Reading a kinase surface: a self-test on a designed minibinder for ROCK2

One lysine gives this site much of its character: it is long and positively charged, it sits where a strand gives way to a helix, and greasy side chains lie close by. The target is Rho-associated protein kinase 2 (ROCK2), a kinase that acts downstream of the small GTPase RhoA.

Target sequence: MDRIDDVHRMERLLELESRISDVKSEINIDSLLDTVQALYLDCSHPALRRIKNIESYVQRYEEAAQFIENCRMKADDFTVIKTIGRGAFGEVQLVRHKSTKKLYAMKLLSKFEMVCVLLSFYYFSLF

That lysine is Lys111. Before it runs the target strand from Lys102 to Ser110, and after it comes a helix carrying Met114, Val115 and Leu118. The binder is a 65-residue minibinder.

Starting design: MLRVYRVVYERADEDGGRVRLQELTDPDGQEWYMVIVELEDEDEAESASEWLQAGVVYLTPNLLR

Modelled complex:
């Protein structure tokens, strides 16, 4: 019994790990980190912190939430060096991350613009 | 001006994390994506700009499904 139960637990763990590592999965690591940060921020609302269990959660996870926030990149983390391209849905900027000094090419897209791009690819791929 | 954002990270399979997508929310509640491509040096900037301008951006699987 214990050995067979261990095999089944390992199989479930491997399936979970496969989905967490798959960038196309709804439960990939980036989505899970977004969920943790969103929950922490929502629970940090002053009205909710009056509830003892929520205040305890906020205090317990404050350090972890801060660590996740600091590791993830934000628009304010970049210094814009110059514009390097311009297209129908905005421009591409050469930017430098302030802390790591690494270079990036950055493009901002509204969700409306992204839907338009995806629909255009879909129509063209049908023919 | 974008002031509030939520970050979603996505990696291109071929380059193992050189391409990232980050979701941003401005103060008016409008949602944006920030697509960033890590460069080894400034010489790669033009190639990356051409790739981004072609409109071939592989964002999160949640949006492409």

In the starting model, binder strand 3 lies along the target strand. The backbones of binder residues 31, 33, 35, 37 and 39 hydrogen-bond with those of target Lys111, Leu109, Lys107, Ala105 and Leu103. Binder Glu23 and Glu31 both form salt bridges with target Lys111. Structures and outcomes alike are computed, not measured: each effect is a prediction model's view of the interface, and no experiment has confirmed it.

For each step, try to guess the outcome before reading the result.

Step 1 applies the edits L2F and V35A to the starting design, which is the best design so far. Leu2, in a binder loop, has no steady target contact. Val35, in strand 3, pairs through its backbone with target Lys107. What do a larger residue at 2 and a smaller one at 35 do together?

Result: The pair ranks level with the best design so far, which stays. Phe2 only grazes target Lys74, and Ala35 keeps the backbone bond to Lys107. That bond probably survives because it does not depend on the side chain.

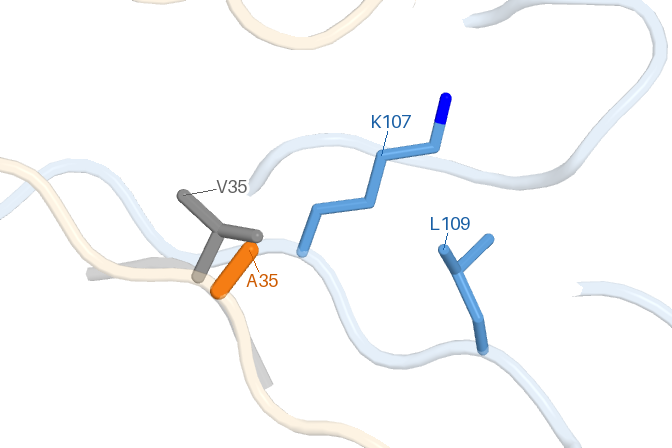
Close-up of V35A, with the old side chain in gray, the new one in orange and target residues Lys107 and Leu109 in blue. Only one of the repeated predictions is pictured each time, with dashes for its possible hydrogen bonds; the discussion ignores those that don't recur across predictions.

Step 2 makes the edit V35A alone on the same design. Val35 offers target Lys107 its backbone, and no side-chain contact is listed. Does trimming it matter by itself?

Result: No clear change in silico, so the starting design is kept. The backbone bond to Lys107 remains, although the binder's overall placement shifts. Alanine seems to be tolerated here, likely because the main contact is made by the backbone.

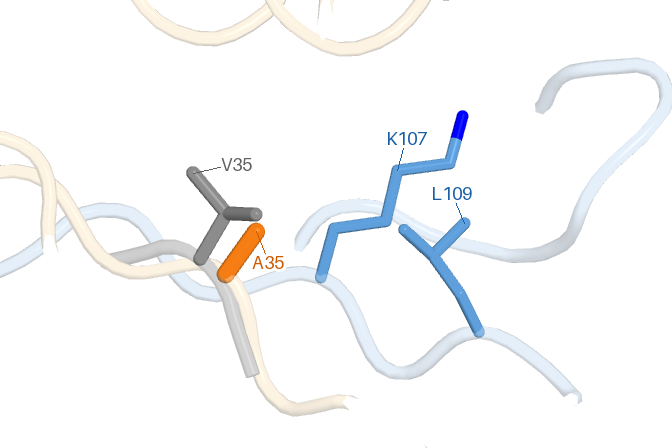
Close-up of V35A on its own, with target residues Lys107 and Leu109.

Step 3 tries the edit I36V. Ile36, in strand 3, rests against target Tyr104 and Met106. Can a slightly shorter greasy side chain do the same work?

Result: It ranks about even, and the best design so far is unchanged. Val36 still touches both Tyr104 and Met106, presumably because it is also hydrophobic and only a little smaller.

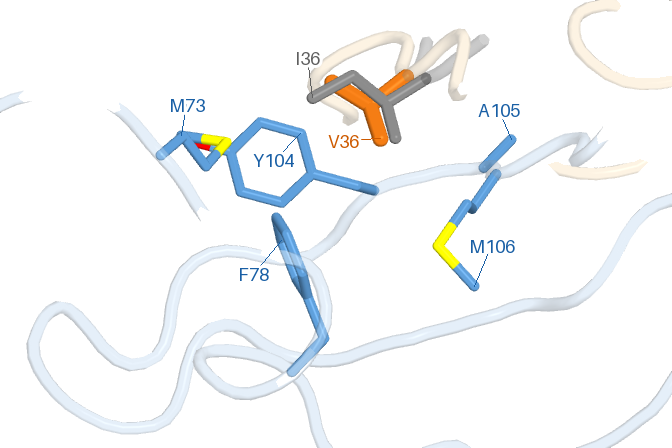
Close-up of I36V, with target residues Met73, Phe78, Tyr104, Ala105 and Met106.

Step 4 combines the edits A45H and L52A, both in binder helix 1. Ala45 sits against target Ile84, while Leu52 covers target Val92 and Ala105. What happens when one side chain grows and the other shrinks?

Result: The modelled interface neither improves nor deteriorates noticeably, and the edits are not carried forward. His45 still meets Ile84, but Ala52 reaches only Val92, as expected from its smaller size. Elsewhere, Glu42 loses its salt bridge with target Lys82 and Leu39 its contact with Ala105, while Tyr33 gains one with Leu109. The two edits cannot be judged separately.

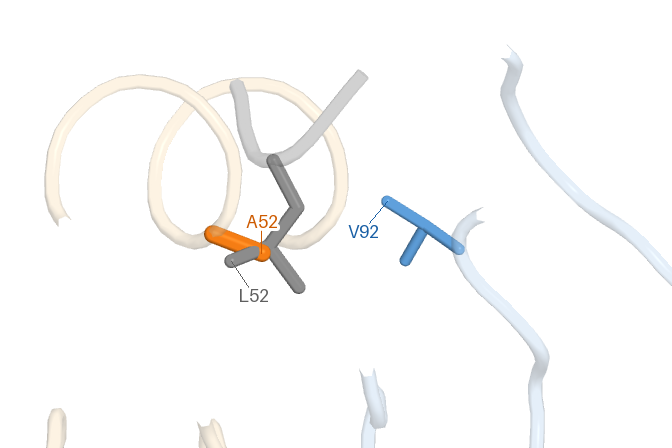
Close-up of L52A, with the old binder laid onto the new pose and target residue Val92 drawn.

Step 5 pairs the edits E23G and L24Q in strand 2. Glu23 holds target Lys111 by a salt bridge, and Leu24 only brushes Ala75 and Leu108. Can the design give up that charge?

Result: It performs on a par with the best design so far, which remains in place. Gly23 merely skims target Asp34 and Arg72, but the Gln24 side chain hydrogen-bonds to the backbone of Met73. The new polar contact may offset the lost charge pair, though the whole pose also shifts and the edits were not separated.

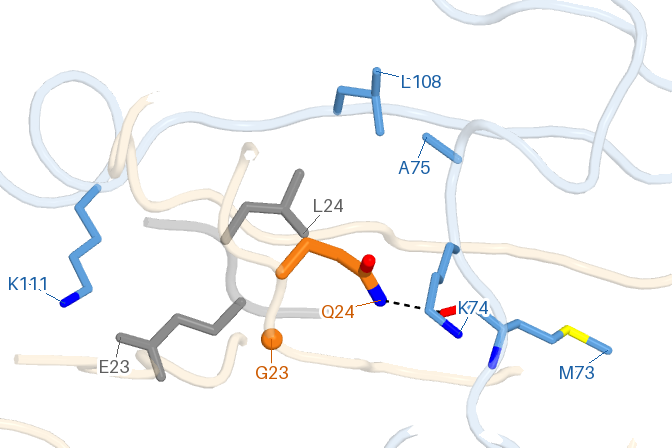
Close-up of E23G and L24Q, with target residues Met73, Lys74, Ala75, Leu108 and Lys111.

Step 6 makes the edit Y33K. Tyr33, in strand 3, pairs through its backbone with target Leu109, and its ring lies against Lys111 and Met114. Could a lysine replace it?

Result: Y33K underperforms in silico and is dropped. The model does not place Lys33 reliably, so its new contacts cannot be read. A plausible reason is that the edit swaps an aromatic ring for a positive charge near the target's own Lys111.

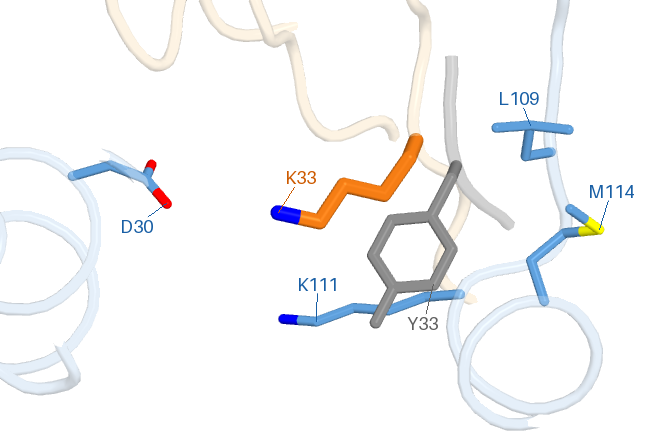
Close-up of Y33K, with target residues Asp30, Leu109, Lys111 and Met114.

Step 7 tests the edit V8F in strand 1, where Val8 has no steady contact with the target. Does a large aromatic side chain find something to hold?

Result: The ranking hardly moves, and the starting design stays. Phe8 finds no steady partner either, which fits a position facing away from the target. Binder Gln22 does gain a contact with target Arg72.

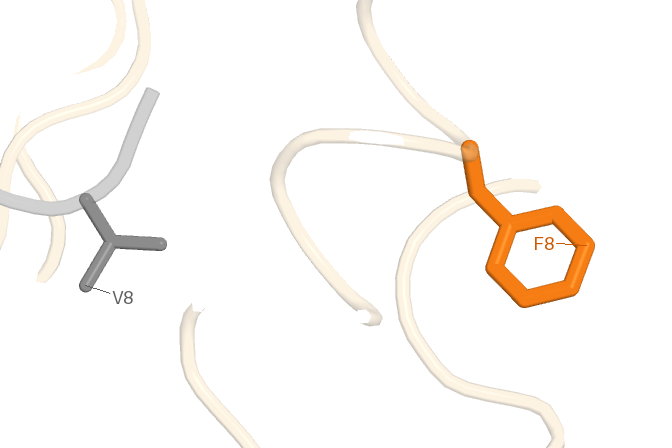
Close-up of V8F, with the old binder laid onto the new pose and no target residue near enough to be drawn.

Step 8 places a proline in the loop before helix 1, with the edit D41P. Asp41 just skims target Leu103. Will the stiffer residue disturb its neighbors?

Result: The outcome is a tie, so the best design so far is retained. Pro41 has no steady contact. The pose shifts: Glu42 loses both its salt bridge with Lys82 and its contact with Leu94, and Leu39 leaves Ala105, while Tyr33, Met34 and Leu52 gain contacts with Leu109, Met73 and Met106. These gains and losses may roughly cancel.

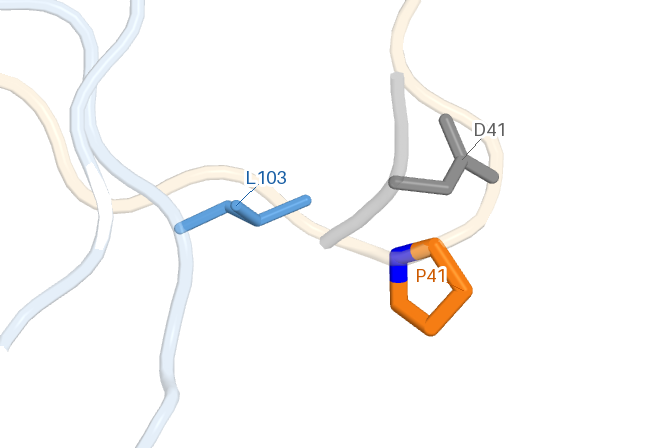
Close-up of D41P, with target residue Leu103.

Step 9 joins the edits L39Y and L59R. Leu39 pairs through its backbone with target Leu103 and covers Leu103, Tyr104 and Ala105; Leu59, in strand 4, touches Met114. What do a bulkier ring and a positive charge do in these greasy spots?

Result: The design ranks worse and is set aside. Neither new side chain is placed with confidence. A charged arginine is a poor match for Met114, but tyrosine may be at fault too, and this step cannot tell them apart.

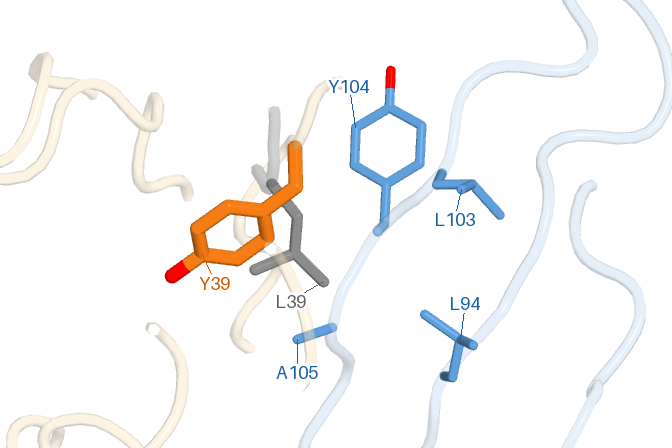
Close-up of L39Y, with target residues Leu94, Leu103, Tyr104 and Ala105.

Step 10 makes two glycine edits, V8G and L21G, in strands 1 and 2. Neither Val8 nor Leu21 has a steady target contact. Can removing side chains that touch nothing change the interface?

Result: The pair outperforms the starting design by a large margin in silico and becomes the best design so far. Gly8 still touches nothing, and Gly21 only skims Asp30. The pose shifts: Gln22 now meets Arg72, and the backbone of Glu23 hydrogen-bonds to Asp34, although its negative charge lies near that aspartate. Tyr33 loses Lys111 and Met114, and Met34 loses Ala75. These contacts do not explain so large a gain. Glycine's flexibility may let the strands settle differently, but neither edit can be credited alone.

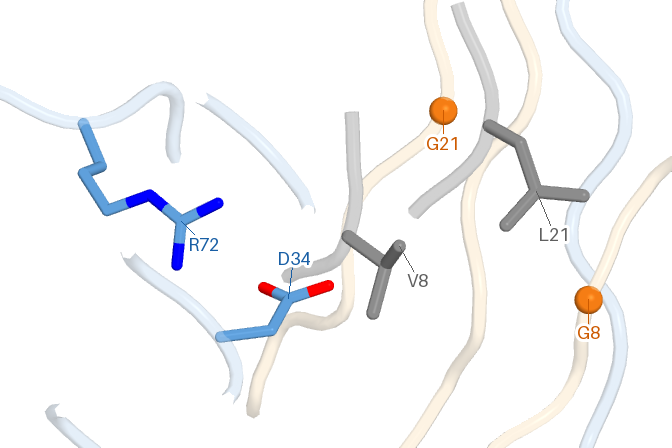
Close-up of L21G and V8G, with target residues Asp34 and Arg72.

Step 11 returns to the edit V35A, now on the glycine-bearing design. Val35 again pairs with target Lys107 through its backbone. Does the new background alter the answer?

Result: This time V35A ranks better, and it is carried forward. Ala35 keeps its bond to Lys107, while Leu2, Arg3 and Arg6 gain contacts with Lys111, Leu41 and Ala38. The smaller side chain may allow a closer fit in this pose, since the same edit made no difference in the starting design.

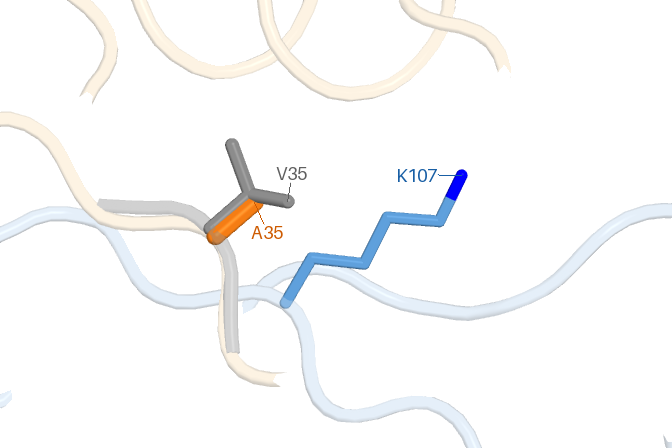
Close-up of V35A in the glycine-bearing design, with target residue Lys107.

Step 12 applies the edit E38W. Glu38, in strand 3, forms a salt bridge with target Lys102 and lies against Tyr104. Would a tryptophan beside that tyrosine be a fair exchange?

Result: The modelled interface deteriorates sharply, and Glu38 stays. Trp38 has no dependable placement. The likely cost is the negative charge that answered Lys102, which tryptophan cannot supply.

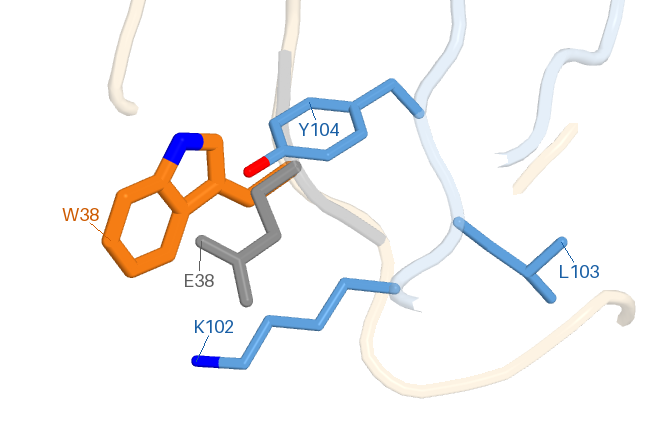
Close-up of E38W, with target residues Lys102, Leu103 and Tyr104.

Step 13 combines the edits R11F and E23D. The side chain of Arg11, in a loop, hydrogen-bonds to the backbone of target Val23 and rests on that residue. Glu23 bridges to Lys111 and bonds to Asp34 through its backbone. What does the pair do?

Result: It ranks far worse and is rejected. Phe11 has no steady contact, whereas Asp23 keeps the bonds of Glu23. Leu2 also loses its contacts with Lys111 and Phe112. Phenylalanine cannot replace arginine's hydrogen bond, which may matter, but the edits came together.

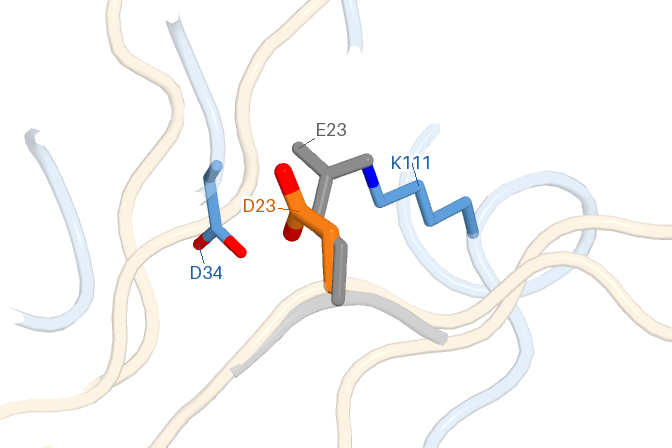
Close-up of E23D from the paired edit, with target residues Asp34 and Lys111.

Step 14 makes the edit L39V. Leu39 pairs with target Leu103 and covers Leu103, Tyr104 and Ala105. Is a smaller hydrophobic residue enough?

Result: L39V underperforms badly in silico, so leucine remains. Val39 keeps the backbone bond and its hold on Leu103 and Tyr104 but no longer reaches Ala105, probably because it is shorter. Leu2 again loses Lys111 and Phe112.

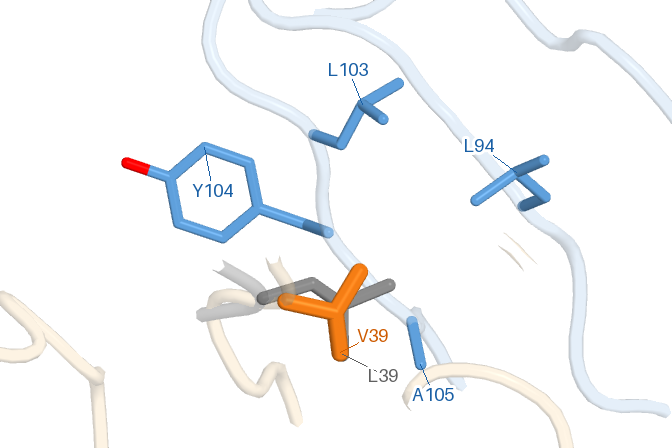
Close-up of L39V, with target residues Leu94, Leu103, Tyr104 and Ala105.

Step 15 pairs the edits E31Q and L59I. Glu31 has a backbone pairing and a salt bridge with target Lys111; Leu59 now covers Met114, Val115 and Leu118. How much do a lost charge and a reshaped side chain matter?

Result: A steep drop in rank follows, and neither edit is kept. Gln31 still pairs and touches Lys111 but, being neutral, forms no salt bridge. Ile59 meets Leu118 and Tyr122 instead of the fuller set. Either change could contribute.

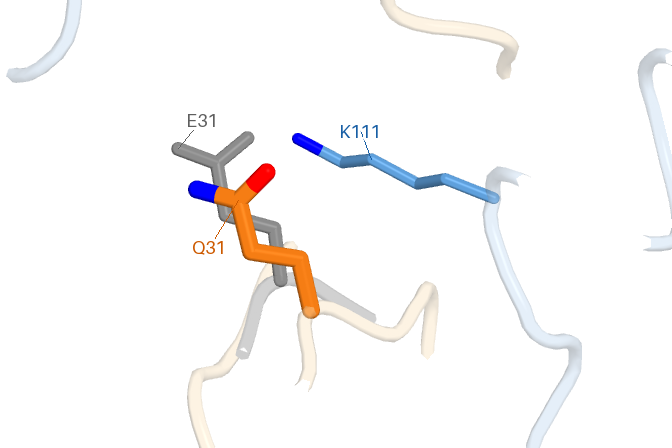
Close-up of E31Q, with target residue Lys111.

Step 16 isolates the edit E23D. Glu23 has its salt bridge with target Lys111 and its backbone bond to Asp34. Does one carbon less in the side chain matter?

Result: It makes no real difference, and the best design so far stands. Asp23 keeps both bonds, as its equal charge would suggest. Leu2 loses Lys111 and Phe112 here as well, so that loss alone does not account for the collapse in step 13. The harm there came with R11F, alone or in combination.

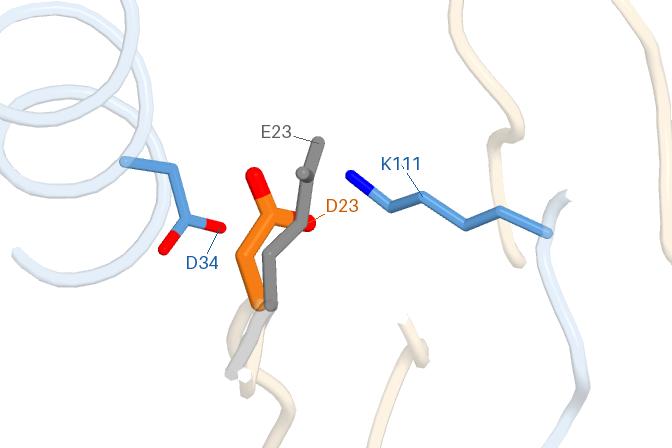
Close-up of E23D made alone, with target residues Asp34 and Lys111.

Step 17 puts the largest side chain at position 39, with the edit L39W. Leu39 still pairs with target Leu103 and covers Leu103, Tyr104 and Ala105. Does more surface help?

Result: L39W ranks far worse, and Leu39 is retained. The model gives Trp39 no trustworthy position. Its bulk probably does not fit the space that leucine fills.

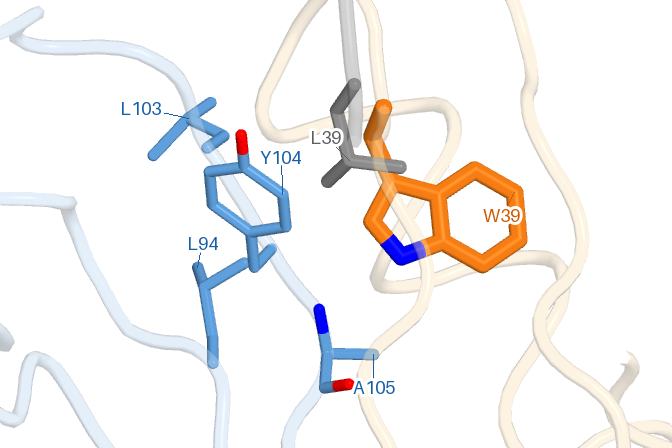
Close-up of L39W, with target residues Leu94, Leu103, Tyr104 and Ala105.

The overall best is therefore the step 11 design, which carries V8G, L21G and V35A and ranks far better than the start.

Final design: MLRVYRVGYERADEDGGRVRGQELTDPDGQEWYMAIVELEDEDEAESASEWLQAGVVYLTPNLLR

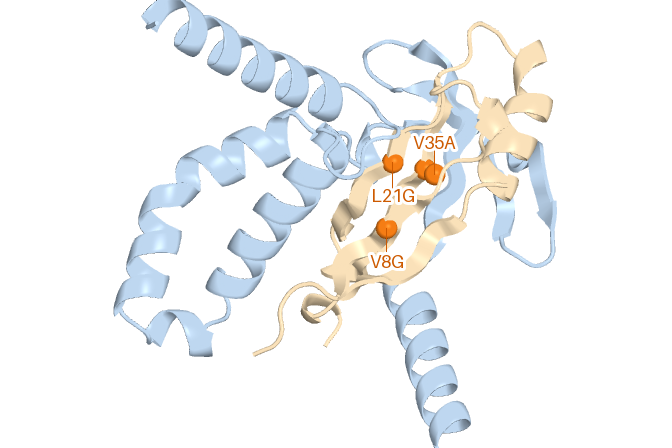
The whole final complex, with the target in pale blue, the binder in pale orange and the side chains that differ from the start shown as orange spheres.

What does this target want from a binder? The predictions favor a strand laid along target residues 103 to 111, with side chains matched to what lies beside it. Position 39 is the most demanding: leucine is favored, valine and tryptophan each rank far worse, and tyrosine fails in company with L59R. Position 38 calls for a negative charge facing Lys102, and position 33 favors tyrosine over lysine. At 31, glutamate suits Lys111, though its neutral replacement was tried only with L59I. Leucine at 59 looks sound beside the greasy helix, with the same doubt. Arg11 appears worth keeping, although R11F was never tested alone.

Other places are forgiving. Position 23 accepts aspartate for glutamate, and position 36 accepts valine for isoleucine. Alanine at 35 is harmless at first and helpful once the glycines are present, so an edit's value can depend on its background. Glycines at 8 and 21 help greatly as a pair, for reasons the contacts leave open. What to avoid, on these predictions, is positive charge at 33 beside Lys111, loss of the negative charge at 38, and any departure from leucine's size at 39.